# Shaping a nanobody against a plasmid-related protein

A tryptophan sits in a loop at the C-terminal end of the target, a plasmid-related protein. The binding site runs from this tail across neighbouring strands and loops.

Target sequence: MRKKDHKMALRYDALQDYCDDPARTGDVQVILYAHYWKGFALAVLDGTTEHPVMDDKGRPYRFRTVEMALAELANISYLSDRIIIDRRMWWP

Starting nanobody (VHH): QLQLVESGGGLVQAGGSLRLSCTASGSTIMMGWFRQGPGKEREFVAYISLIFEFTYYADSVKGRFTISRDNAKNTLYLQMNSLKSEDTAVYYCAANGTSLTTKRVWGKGTRVTVSS

This is the structural model for those sequences.
């Protein structure tokens, strides 16, 4: 459920609790949206539902580098071991 | 296959306003506007991320132009205020669809002329 089904954003500080919900039956997939000027914006995909992840000020949660994303996300249980880097928004 | 149709271009006096529209034929992950002025290369104007509603503007239009989207109509807008003669250009809608193998698509463009 992507462009047609824009879902409620998640706060980064609530992501662990979201992932820990025992009612879910699969791992949460991480998507990093690469932007030439903005780094890597975080979203998570739960089944067919995609949630953008926001900081405490309602702005897209972003990592400066993929390495920083891996280091921070390693602290969150039940994320898929595969991380998607989506470059469709990498505009020159 | 994703198609984009722009509308709303026209002739407007400097200082005036104009609203461009772009309707997409299918689902998109990102949409934006580029423009090409007479004798110039195509340049980025603004984009909106449909996942985050994240927007970004070229410095030359920041504060004067506003990008927005109506999800129900699958339509992208560009509100252009305080228009200047240097805003004269053909404005192109661009988008990426939701397929991971689909390349960026472009509309045919809509002409904006800002007269003094």

All structures and binding outcomes described here are computed predictions, not measurements. Residues are numbered sequentially along each chain, without an antibody numbering scheme. Substituted residues always belong to the binder, and the residues they touch belong to the target. Each variant is built from and compared with the current lead, initially the starting nanobody, and substitutions carry forward only where stated.

## The target's tail and its surroundings

Q: Framework residue Gly32 only grazes the target's Trp91. What does leucine in its place do?

A: It is predicted to impair binding, and no reliable pose emerges. There may be too little room for a branched side chain beside the tryptophan.

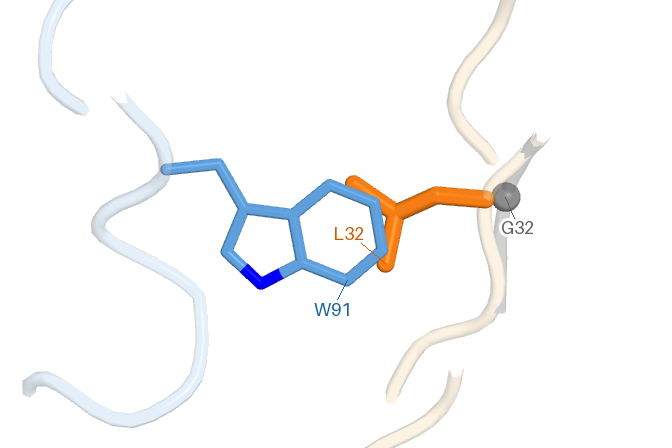
Leucine (orange) in place of Gly32 (gray), overlaid on the earlier pose, with target Trp91 (blue). Dashes in these pictures mark polar contacts in a single prediction; the description keeps to bonds found in a majority of the models.

Q: Arg104, in CDR3, lies against the target's Trp91. How does leucine in its place fare?

A: Predicted affinity is about the same. The pose shifts and leucine meets Met89, while binder Ile29 loses its contacts and binder Ser99 gains a backbone hydrogen bond to Arg88. Gains and losses plausibly cancel.

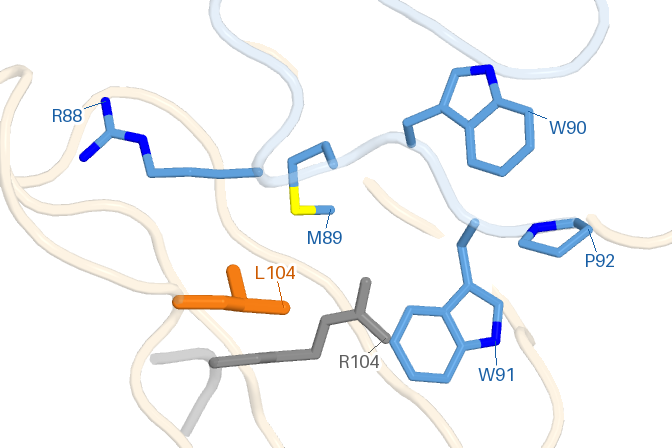
Leucine in place of Arg104, with the target's tail from Arg88 to Pro92.

Q: Ile29 touches Arg88 and Met89, Ile51 touches Tyr33 and Met89, and Arg104 touches Trp91. What follows from glutamine in place of Ile29, serine in place of Ile51 and valine in place of Arg104?

A: Predicted affinity falls sharply, with no dependable pose. Lost hydrophobic packing is a likely cause, though no single substitution can be blamed.

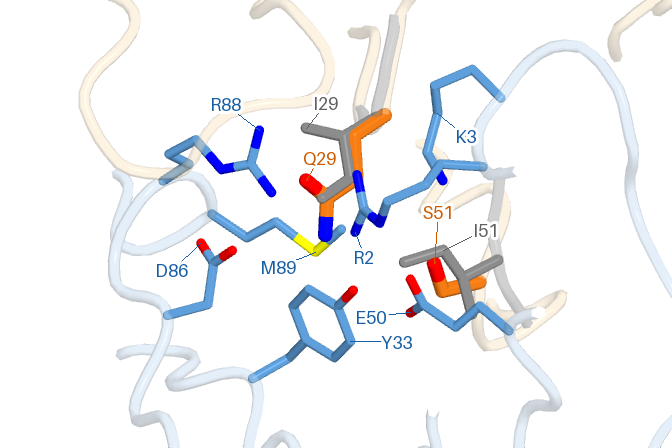
Serine in place of Ile51 and glutamine in place of Ile29, overlaid on the earlier pose near target Tyr33, Arg88 and Met89.

Q: Thr98 in CDR3 hydrogen-bonds to Arg88 through its own backbone. What about glutamine in its place?

A: Predicted binding is essentially unchanged. The bond persists, presumably because it depends little on the side chain.

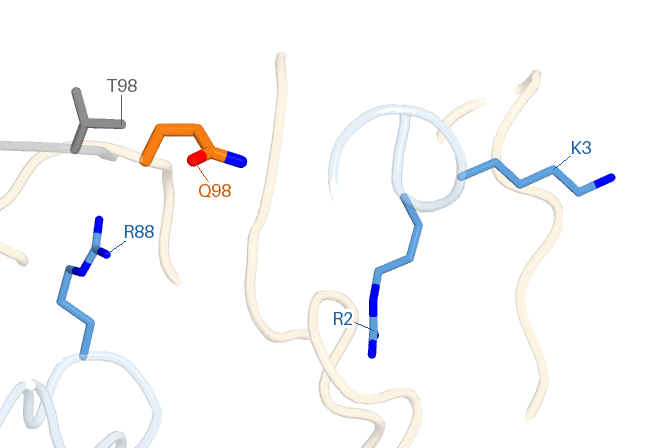
Glutamine in place of Thr98, near target Arg2, Lys3 and Arg88.

Q: Ser49 brushes Met89, Tyr56 rests on Trp37 and Lys38, and Gly97 skims Arg88. What happens with tryptophan in place of Ser49, isoleucine in place of Tyr56 and glutamate in place of Gly97?

A: The combination is expected to hurt badly, and the nanobody cannot be placed with confidence. Crowding at the two small positions is possible, but the effects cannot be separated.

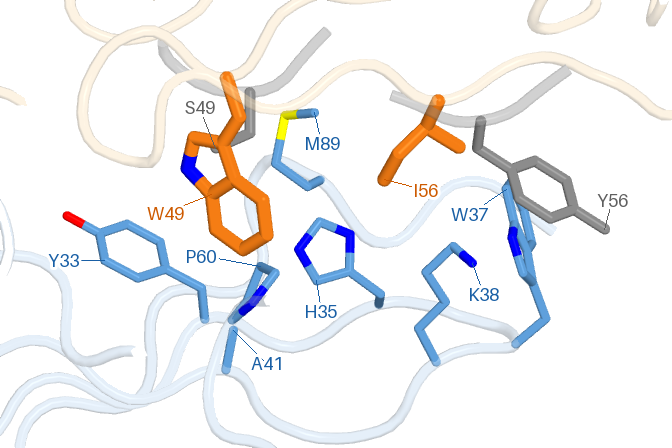
Tryptophan in place of Ser49 and isoleucine in place of Tyr56, near target Trp37, Lys38 and Met89.

Q: Met30, in the CDR1 region, sits against Met89 and Trp91. What does valine in its place do?

A: Predicted affinity rises, and this variant becomes the current lead. Valine keeps both partners, so the contacts alone do not explain the gain. A shorter, less flexible side chain may fit at lower cost.

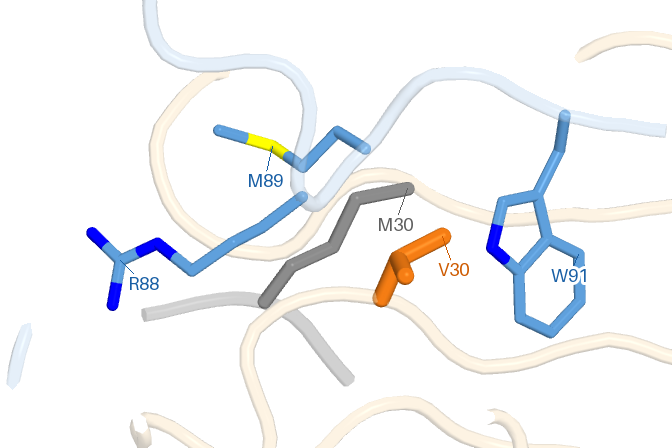
Valine in place of Met30, beside target Arg88, Met89 and Trp91.

## Where the tail meets the strands

Q: Ile51 in CDR2 contacts Tyr33 and Met89; in CDR3, Asn96 now contacts Trp91 and Thr102 has no stable partner. What comes of leucine in place of Ile51, tyrosine in place of Asn96 and serine in place of Thr102?

A: Together they are predicted to improve binding, and all three carry forward. Leu51 adds Glu50, Pro52 and a backbone hydrogen bond to His6. Tyr96 spans Arg88 and Trp91, Ser102 hydrogen-bonds to Arg88, and binder Tyr47 gains a bond to the Met89 backbone. These additions probably outweigh the contacts lost elsewhere, but the credit cannot be divided.

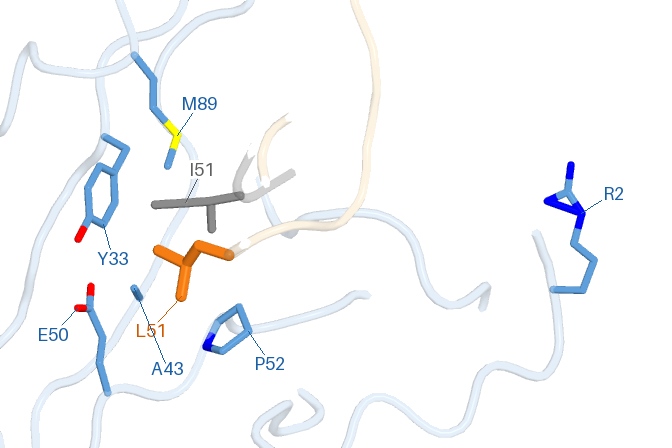
Leucine in place of Ile51, among target Tyr33, Glu50, Pro52 and Met89.

Q: Arg104 still leans on Trp91. What is the effect of valine in its place, with nothing else changed?

A: This substitution is expected to hurt. Valine makes no lasting contact with the target, probably because it lacks the reach of arginine or even leucine.

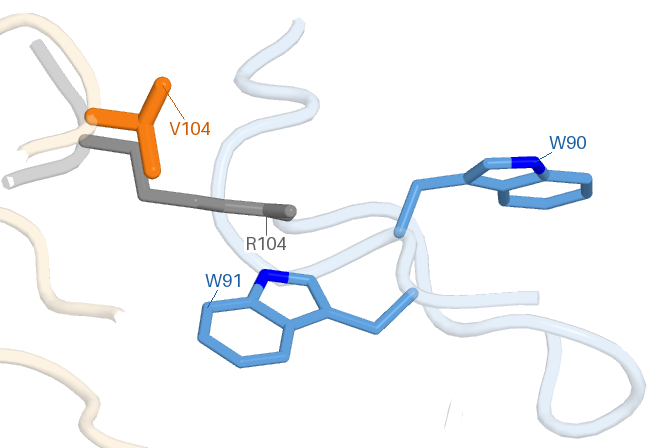
Valine in place of Arg104, with target Trp90 and Trp91.

Q: Ile29 in CDR1 nestles against Arg88 and Met89. How does methionine in its place fare?

A: Predicted affinity falls, although methionine keeps both partners and adds Tyr33. The contacts offer no clear explanation; isoleucine's compact, branched shape may simply fit better.

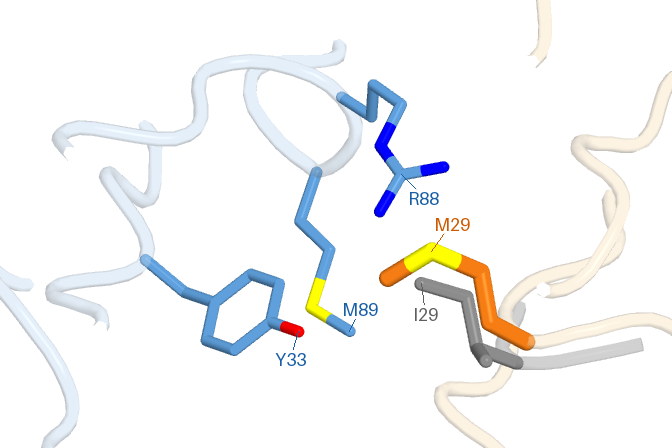
Methionine in place of Ile29, beside target Tyr33, Arg88 and Met89.

Q: What about lysine in place of Arg104, which rests on Trp91?

A: Little difference in binding is predicted. Lysine also reaches Trp91, suggesting that either long, positively charged side chain can cover the ring.

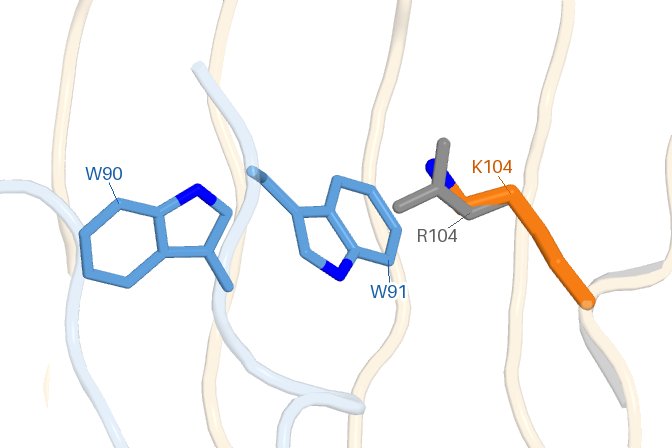
Lysine in place of Arg104, with target Trp90 and Trp91.

Q: What does phenylalanine do in place of Ile29, the neighbour of target Arg88 and Met89?

A: It is predicted to impair binding. The ring adds Tyr33, but binder Val30 loses Met89. As with methionine, a longer side chain seems to gain a partner while fitting less well.

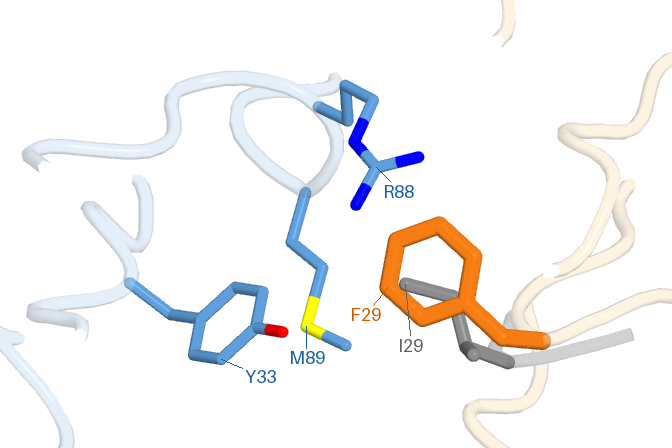
Phenylalanine in place of Ile29, beside target Tyr33, Arg88 and Met89.

Q: In the current lead, Leu100 of CDR3 touches Ile31 on a target strand. What happens with glutamate in its place?

A: Predicted affinity drops steeply. Glutamate loses Ile31 and only brushes Arg88, while binder Gly97 loses its backbone hydrogen bond to Arg88. A charge probably suits this hydrophobic spot poorly and unsettles the loop.

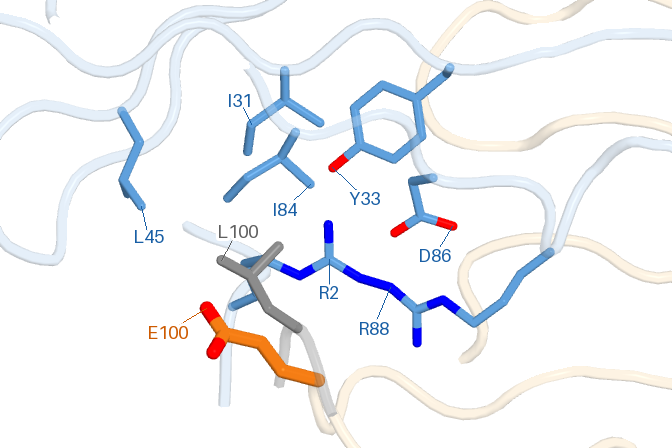
Glutamate in place of Leu100, near target Ile31, Leu45, Ile84, Asp86 and Arg88.

## The strand face, its rim and the adjoining tail

Q: Tyr56, just beyond CDR2, lies against Trp37 and hydrogen-bonds to it. What does valine in its place do?

A: It is expected to help, and it joins the current lead. Valine gives up Trp37 and scarcely reaches Lys38, so the contacts do not explain the result. The Trp37 interaction appears dispensable.

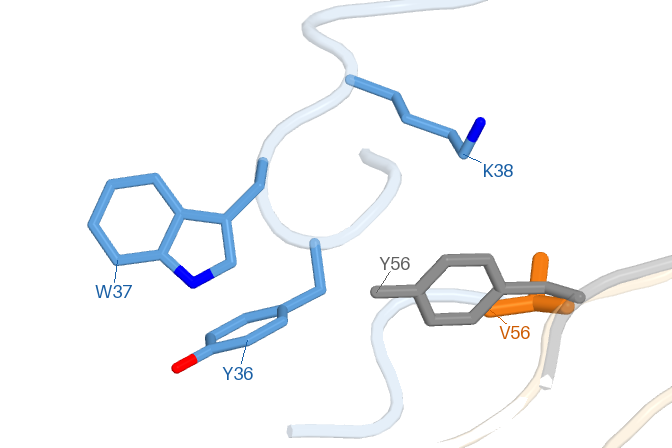
Valine in place of Tyr56, near target Tyr36, Trp37 and Lys38.

Q: Phe52 in CDR2 contacts the target's Tyr33, Ala41, Leu42, Pro52, Pro60 and Met89. How does methionine in its place fare?

A: A large fall in affinity is predicted. Methionine touches His35, Ala41 and Pro60 but loses the other partners. A thin, flexible chain probably cannot fill this hydrophobic hollow as the ring does.

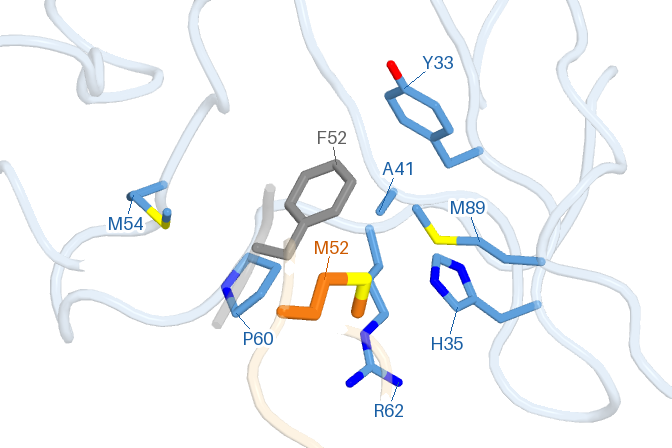
Methionine in place of Phe52, among target Tyr33, His35, Ala41, Pro60 and Met89.

Q: Ala94, at the base of CDR3, touches Trp91. What follows from tyrosine in its place?

A: It is predicted to impair binding severely. The pose shifts, tyrosine meets Met89 instead, binder Val30 loses Trp91, and binder Tyr47 loses its hydrogen bond to Met89. The new ring likely takes space that the tryptophan needs.

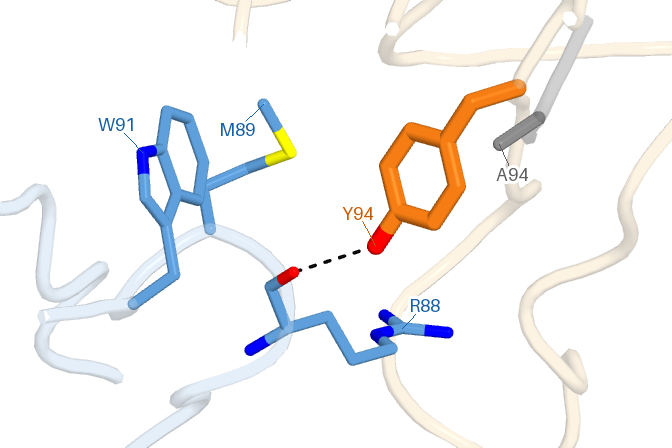
Tyrosine in place of Ala94, with target Arg88, Met89 and Trp91.

Q: Phe54 in CDR2 now rests on His35 and Pro60. What about glutamate in its place?

A: Predicted affinity rises, and the substitution is kept. Glutamate retains Pro60 and forms a salt bridge with Arg62, while binder Phe52 picks up His35. Charge pairing at this edge of the site is the likely benefit.

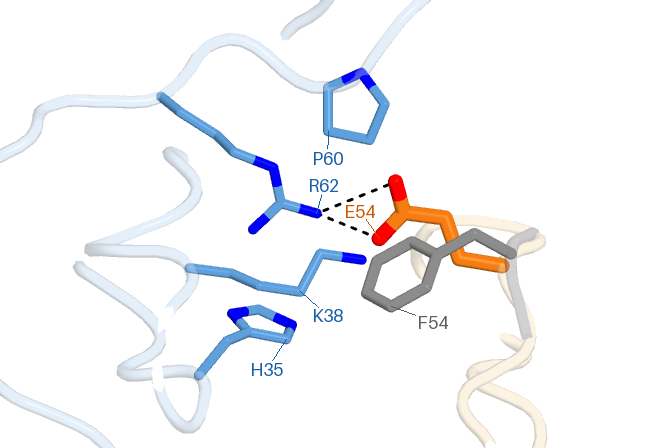
Glutamate in place of Phe54, near target His35, Lys38, Pro60 and Arg62.

Q: Val30 sits against Met89 and Trp91. What does tyrosine in its place do?

A: It is expected to hurt greatly. Tyrosine keeps Met89 and hydrogen-bonds to His35 but loses Trp91, and binder Ile29 parts from Arg88 and Met89. The extra bulk apparently disturbs the tail more than the new bond repays.

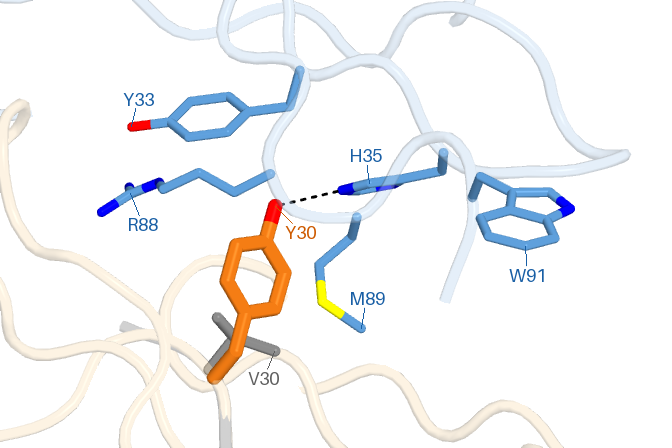
Tyrosine in place of Val30, near target His35, Arg88, Met89 and Trp91.

Q: Tyr47, just before CDR2, touches Trp91 and hydrogen-bonds to the Met89 backbone. How does threonine in its place fare?

A: Predicted affinity falls. The Trp91 contact survives but the bond does not, presumably because threonine's hydroxyl cannot reach as far.

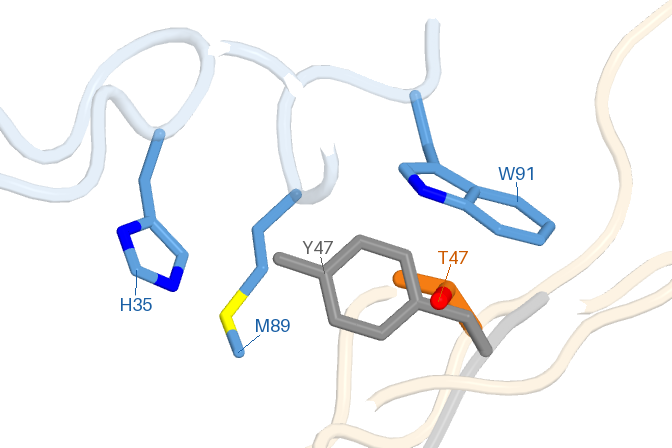
Threonine in place of Tyr47, with target His35, Met89 and Trp91.

Q: Ser49 contacts Met89, while Ala94 and Arg104 flank Trp91. What comes of tryptophan in place of Ser49, leucine in place of Ala94 and phenylalanine in place of Arg104?

A: The set is predicted to impair binding heavily. Each position keeps its partner, Trp49 adds Tyr33 and Ala41, and Phe104 adds Arg88 and Met89. However, the pose shifts and binder Ile29 loses its contacts. The combined bulk may be responsible, with no one substitution singled out.

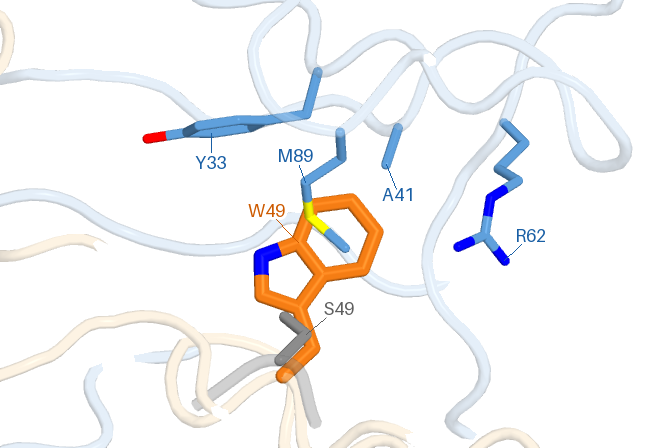
Tryptophan in place of Ser49, near target Tyr33, Ala41, Arg62 and Met89.

## The whole interface

The best design is the variant that adds Glu54 to the binder's Val30, Leu51, Val56, Tyr96 and Ser102. It is predicted to bind far better than the starting nanobody, and its interface is modelled with confidence.

Final sequence: QLQLVESGGGLVQAGGSLRLSCTASGSTIVMGWFRQGPGKEREFVAYISLLFEETVYADSVKGRFTISRDNAKNTLYLQMNSLKSEDTAVYYCAAYGTSLTSKRVWGKGTRVTVSS

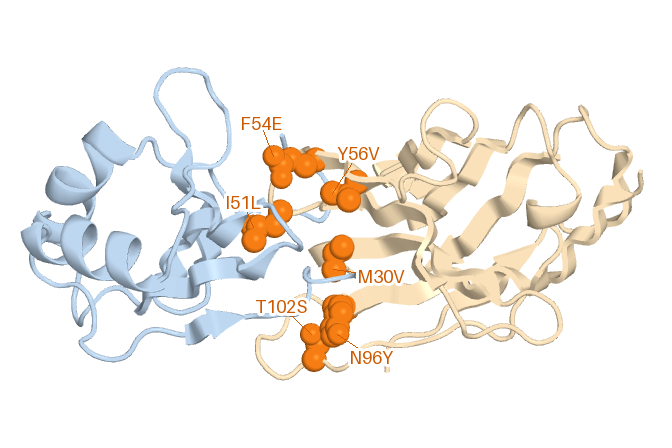
The final complex, with the target pale blue, the binder pale orange and side chains that differ from the start as orange spheres.

The predictions favor a binder that encloses the target's Met89 and Trp91 without crowding them. That means compact hydrophobic residues at binder positions 29 and 30, small ones at 32 and 94, a tyrosine at 47 to reach the Met89 backbone, and a long side chain such as arginine or lysine at 104. The target's Arg88 is held by binder Tyr96 and by hydrogen bonds from Ser102 and the CDR3 backbone.

Across the strands and rim, the predictions favor phenylalanine at binder position 52, glutamate at 54 facing the target's Arg62, and valine over tyrosine at 56. Leucine at 51, like Tyr96 and Ser102, is supported only as part of a group. The changes to avoid are large rings at 30 or 94, leucine at 32, longer side chains at 29, short ones at 47 or 104, loss of the ring at 52, and a negative charge in place of Leu100.